Target, a molybdopterin synthase sulfur carrier subunit from Thermodesulfobacteriota: MGLLFMALKVFLSSTLRKYYPGYESSAGIDFHLEEGTSVAALLRNLKIPQKWVKIVMVDGVNAAFDHPLEGNERVAFFPPVGGG

Starting binder, an 83-residue minibinder: DWQNAKYELPDLVQDADGDPGREIAAFVRSKSAAELRFNLRVARGLIEVYRRDRGDPEGRRALRLARRLRRRIRRELRRRAAQ

Predicted structure:
Amino acid sequence: MGLLFMALKVFLSSTLRKYYPGYESSAGIDFHLEEGTSVAALLRNLKIPQKWVKIVMVDGVNAAFDHPLEGNERVAFFPPVGGG
Amino acid sequence: DWQNAKYELPDLVQDADGDPGREIAAFVRSKSAAELRFNLRVARGLIEVYRRDRGDPEGRRALRLARRLRRRIRRELRRRAAQ
Repeated sequence: MGLLFMALKVFLSSTLRKYYPGYESSAGIDFHLEEGTSVAALLRNLKIPQKWVKIVMVDGVNAAFDHPLEGNERVAFFPPVGGG
Repeated sequence: DWQNAKYELPDLVQDADGDPGREIAAFVRSKSAAELRFNLRVARGLIEVYRRDRGDPEGRRALRLARRLRRRIRRELRRRAAQ
């Protein structure tokens, strides 16, 4: 019964922060989702277009967009560098 | 909150109008060994991805800075282990 205390933390880098007004890098975004939810589904829930995400890290390790999440990870999204 | 700091490197790389070396040095000195070990994983992951973008000047710069971060973290962890 520890699942109520376990939350996914989402961290947004650089230009991706505009998709979450009020983003605080020291705290990240606390997010609750069902076990097995994919990274792609998480991005849809955050309303972040997948095409603007170059790198996904789950607990500091590169992950694919179809990677299933357990719901307790620290997930970071990084945009393409250069962008403009 | 240390995890937030670990994920700030792309901002340093992408938005660095200042001296990235000074910012990397300050970051490395201010973090716990656990935070540094986590950021070592992050830096390795960034290197792996940016290595594939060799044709992009911004990607090459990001790769150089990610490699510099990895190098500085390794050096600092060794320095602390010797104390």

The site spans target strand residues F11, K54, M57 and R74 to F78, helical R17, and loops around S13, S25, D59 to N62 and V81. The binder meets it mainly with helices 1 and 3. All structures and binding effects here are predictions, not measurements. Each mutant is built on the baseline, the best design so far.

## Mutant 1

Q: D11W would impair recognition of the target. True?

A: True, recognition is predicted to suffer. Binder D11, in helix 1, hydrogen-bonds to target S13 and the S14 backbone and forms a salt bridge with R17. Tryptophan cannot supply that charge, and the mutant has no reliable modelled position.

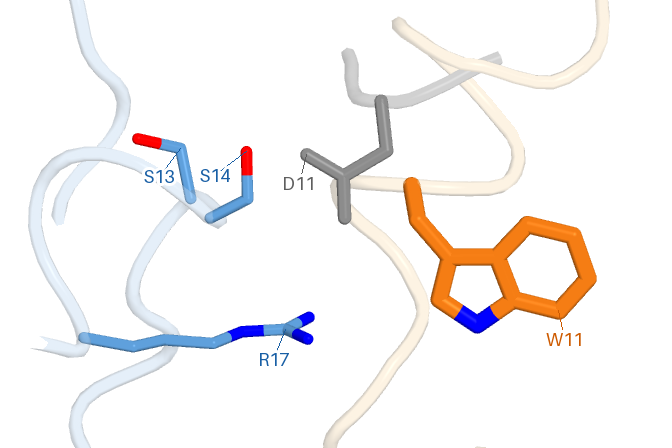
D11W beside target S13, S14 and R17, with the old side chain gray, the new one orange and target residues blue. Each close-up shows one of several predicted models, with close polar atoms joined by dashes; some don't hold up in repeat predictions, and the text doesn't count them.

## Mutant 2

Q: What's the binding outcome of V42L?

A: A predicted reduction. Binder V42, in helix 3, rests against target M57. With leucine the binding mode becomes uncertain, perhaps because the longer side chain crowds a snug fit.

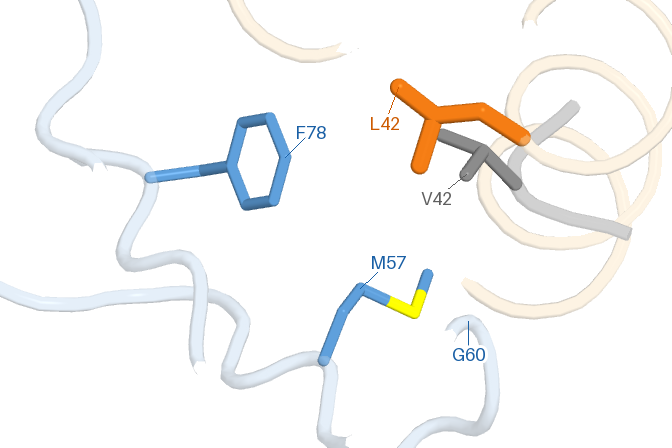
V42L with target M57, G60 and F78.

## Mutant 3

Q: Would Y50K bind weaker than the baseline, or stronger?

A: Weaker, the prediction says. Binder Y50, in helix 3, covers target I55 and V81. A charged lysine plausibly suits these nonpolar groups poorly, and no dependable arrangement emerges.

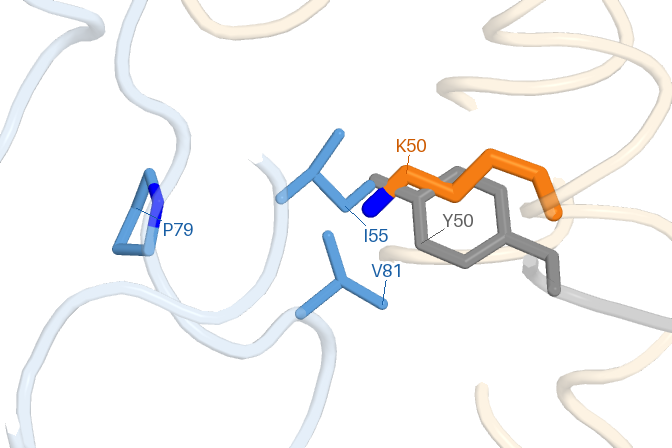
Y50K near target I55, P79 and V81.

## Mutant 4

Q: V49Y would impair recognition. True?

A: True, as modelled. Binder V49, in helix 3, sits against target K54 and I55. The mutant cannot be placed with confidence, so the ring may be too bulky here.

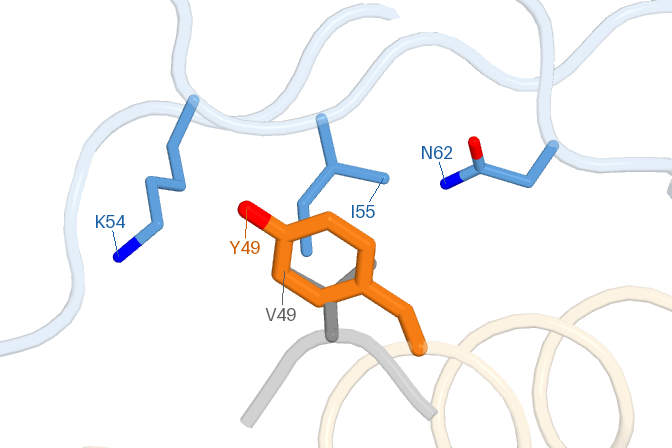
V49Y with target K54, I55 and N62.

## Mutant 5

Q: What's the binding outcome of N4M, V42H and D53Q together?

A: A computed reduction. Binder loop residue N4 only grazes the target, but the other swaps alter the packing on target M57 and remove the charge that pairs with K54. The complex is uncertain, and no single swap can be blamed.

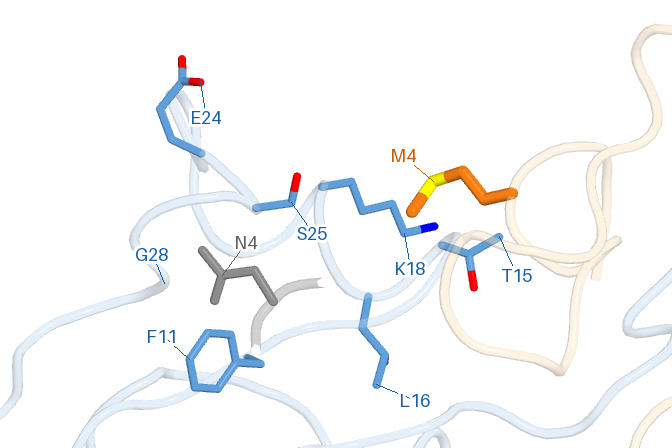
N4M, laid onto the earlier pose, near target F11, E24 and S25.

## Mutant 6

Q: Would Q3F, Y7M and E48D together bind weaker or stronger?

A: Weaker, by prediction. Binder Q3 and E48 are peripheral, whereas Y7, in helix 1, lies against target F11, M57 and A76 and hydrogen-bonds to the G60 backbone. Losing its ring and hydroxyl is a likely cause, though it is not isolated and the mutant's placement is unreliable.

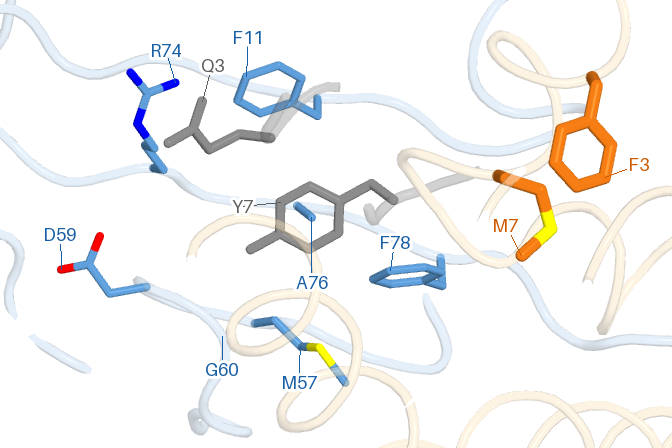
Y7M and Q3F, laid onto the earlier pose, with target F11, M57, G60 and R74.

## Mutant 7

Q: N4A, F38V and D53E together would impair recognition. True?

A: True, impairment is expected. Binder F38, in helix 3, lies over target D59 and G60, which valine may fail to reach. D53E keeps its charge, and N4 has little contact to lose. Without a trustworthy structure, their effects cannot be separated.

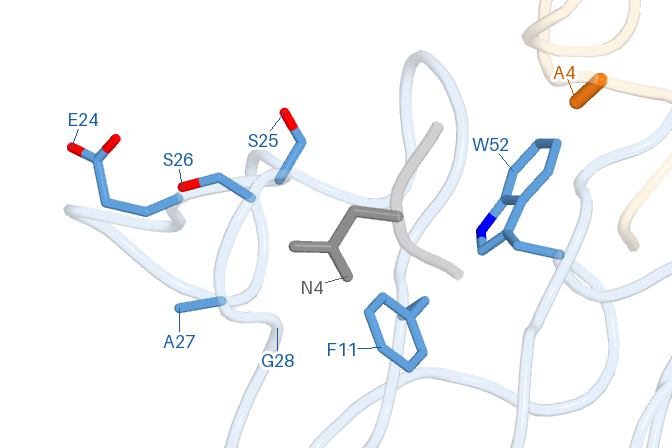
N4A, laid onto the earlier pose, near target F11, S25 and S26.

## Mutant 8

Q: What's the binding outcome of K6E, D11W and G59Y together?

A: A large predicted improvement, and this becomes the baseline. Binder G59, in helix 4, only skims target V81, while Y59 packs against K54 and V81 and hydrogen-bonds to the V81 backbone. W11 gives up the aspartate's polar bonds and just brushes S13 and S14. Binder position 6 has no steady contact either way.

Elsewhere, binder E48 bonds to target N62 and binder A62 meets V81, while binder E58 leaves G82. Since D11W alone scores worse, Y59 is the plausible driver, but it is not tested separately.

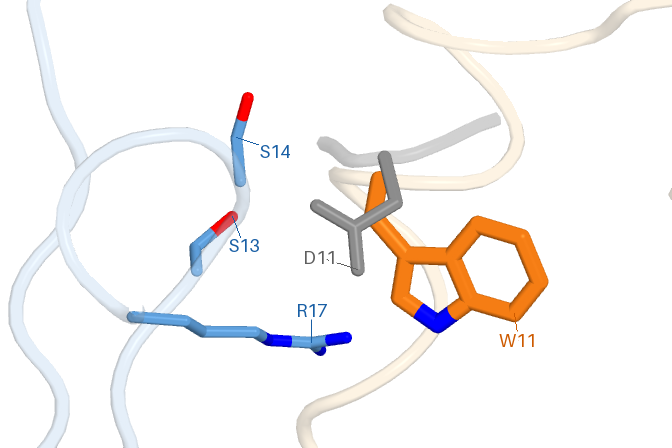
D11W beside target S13, S14 and R17.

## Mutant 9

Q: Would F38Q bind weaker or stronger?

A: Much weaker, in the model. Glutamine loses the ring's contact with target D59 and G60. Binder V42 also leaves M57, and G45 and E48 lose their bonds to N62, suggesting that the ring steadies helix 3.

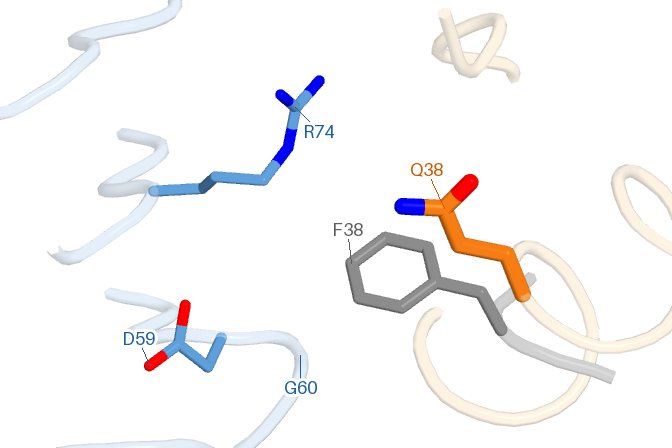
F38Q with target D59, G60 and R74.

## Mutant 10

Q: W2P, N4E and V42A together would impair recognition. True?

A: True, and the predicted loss is large. Binder W2 rests on target R74, but neither P2 nor E4 holds a contact, and A42 only grazes M57 and G60. The binder shifts, bringing F38 to R74 and breaking the E48 bond to N62. Lost packing probably contributes.

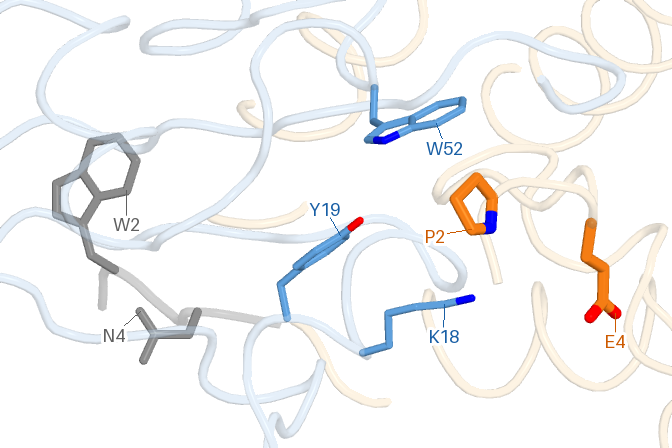
N4E and W2P, with the old binder laid onto the new pose, near target K18, Y19 and W52.

## Mutant 11

Q: What's the binding outcome of Q14F, Y50I and E58T together?

A: A large computed reduction. Binder Q14 and E58 touch the target lightly around V81, while Y50 packs against I55 and V81. Removing that ring may matter most, but the swaps are confounded and the binding mode is unresolved.

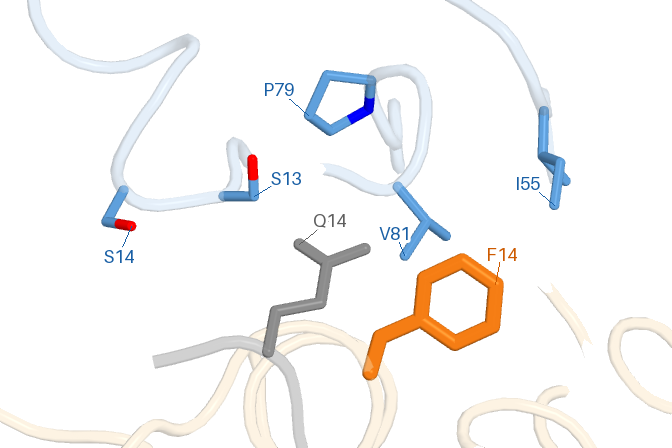
Q14F near target S13, P79 and V81.

## Mutant 12

Q: Would R41K bind weaker or stronger?

A: Probably neither; predicted binding is roughly equal, so the baseline stays. In binder helix 3, lysine keeps arginine's hydrogen bond to the target D59 backbone and adds contact with G60. Either long, positive donor seems to serve.

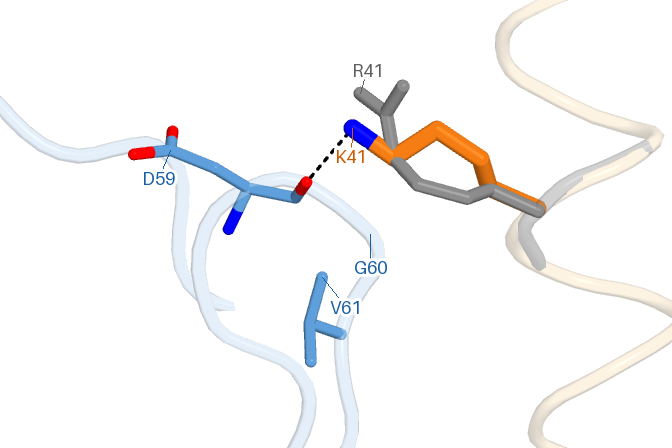
R41K with target D59, G60 and V61.

## Mutant 13

Q: E8M would impair recognition. True?

A: True, severely so in the prediction. Binder E8, in helix 1, forms a salt bridge with target R17 and a hydrogen bond with S25. Uncharged methionine makes neither, which likely explains the drop. Binder L46 gains I55, but V42 loses M57 and E48 loses N62.

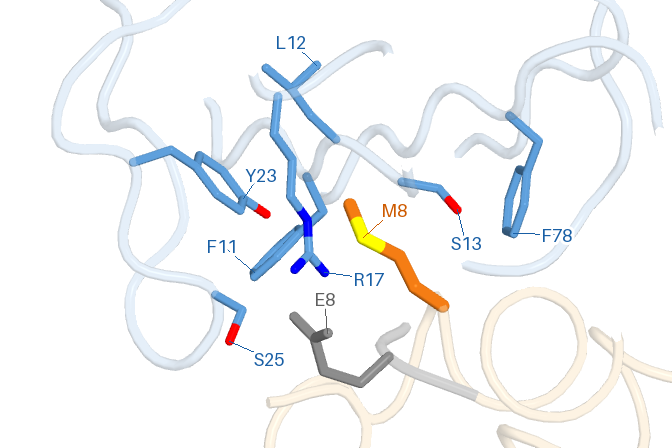
E8M near target R17, Y23 and S25.

## Mutant 14

Q: What's the binding outcome of E8Y, P10L and G45S together?

A: A modelled reduction. Binder Y8 loses the bonds to target R17 and S25, a likely cost. L10 contacts P79 instead of F78, and S45 trades a backbone bond to N62 for M57 packing and a bond to the G60 backbone. Binder V49 gains N62, while V42 and E48 lose their partners.

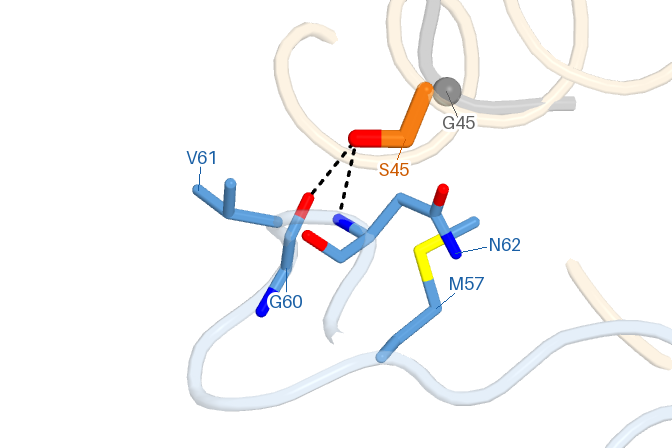
G45S with target M57, G60 and N62.

## Mutant 15

Q: Would P10A bind weaker or stronger?

A: Stronger, by prediction, and the swap is kept. Both binder residues pack against target F78, so contacts do not explain the gain. Alanine may simply suit helix 1 better than proline.

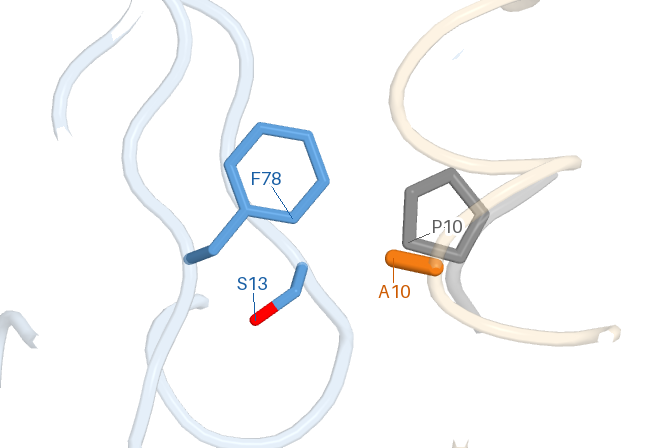
P10A beside target S13 and F78.

## Mutant 16

Q: F38K would impair recognition. True?

A: True, with a large expected loss. Despite its opposite charge, lysine forms no lasting contact with target D59, nor with G60. The binder shifts, Q14 leaving V81 and L46 leaving F78. This loop appears to prefer a flat ring.

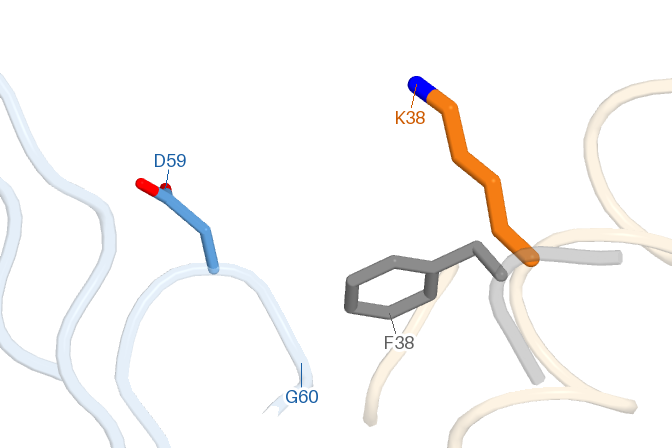
F38K with target D59 and G60.

## Mutant 17

Q: What's the binding outcome of F38L?

A: A large predicted reduction. Leucine also loses target D59 and G60, and new contacts from binder N4 to F11 and S25 do not compensate. Hydrophobicity alone seems insufficient without the ring's shape and reach.

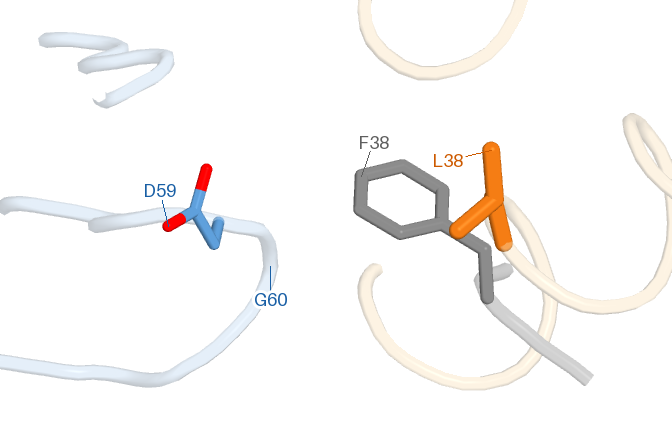
F38L with target D59 and G60.

## Mutant 18

Q: Would D53E bind weaker or stronger?

A: Stronger, as computed, and it joins the baseline. In binder helix 3, glutamate keeps the salt bridge with target K54 and also packs against it, probably through its extra methylene, though Y50 loses I55. This suggests mutant 7's loss came from its other swaps.

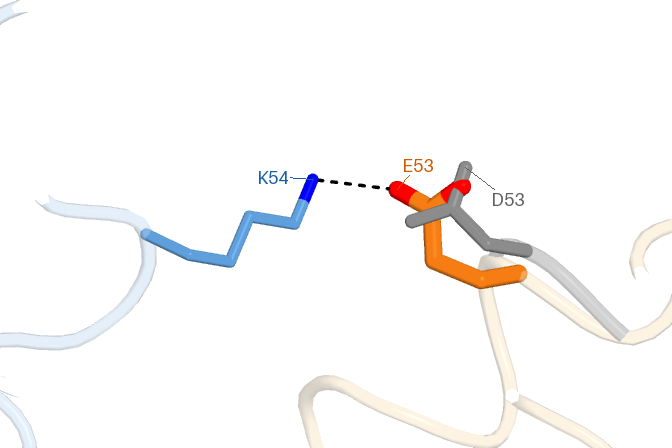
D53E with target K54.

## Mutant 19

Q: A5N would impair recognition. True?

A: Not true; recognition is predicted to improve, and the swap is kept. Binder loop residue A5 rests on target S25, whereas asparagine hydrogen-bonds to its backbone and contacts F11. Binder N4 gains S25, and W11 gains A76 and a bond to the F77 backbone. These additions apparently outweigh lost contacts from binder E6 to F11, Q14 to F78 and F38 to R74.

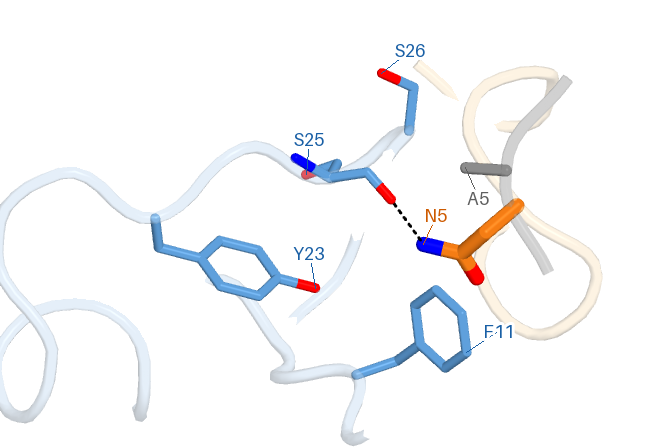
A5N near target F11, Y23, S25 and S26.

## What the target wants

The best design carries A5N, K6E, P10A, D11W, D53E and G59Y. It has a confidently modelled interface and is predicted to bind far better than the start.

Final sequence: DWQNNEYELAWLVQDADGDPGREIAAFVRSKSAAELRFNLRVARGLIEVYRRERGDPEYRRALRLARRLRRRIRRELRRRAAQ

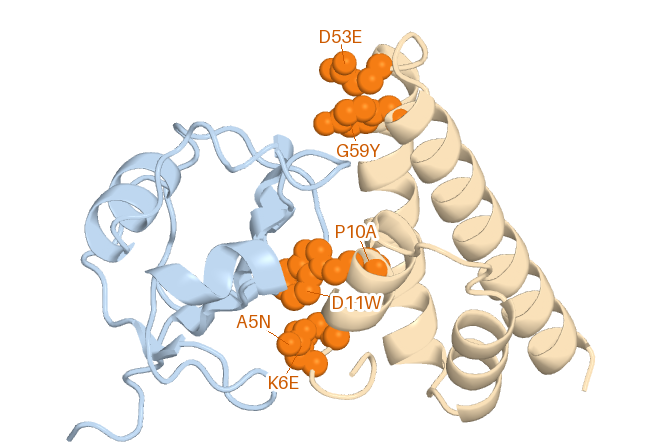
The final complex, target pale blue and binder pale orange, with changed side chains as orange spheres.

The predictions favor aromatic binder residues across the site: Y7 on target F11, M57 and A76, F38 on D59 and G60, Y50 on I55 and V81, and Y59 on K54 and V81. Support is strongest for F38. W11 ends up against F11, A76 and F78, but is unfavorable as a lone swap in the starting design.

They also favor binder glutamates facing the target's positive charges: E8 at R17, E53 at K54 and, less directly tested, E6 at R74. Position 5 suits asparagine, position 10 alanine, and position 41 arginine or lysine, while valines at 42 and 49 fit against M57 and I55.

The changes to avoid, on these predictions, are removing the ring at binder 38 or 50, neutralizing E8, and enlarging V42 or V49.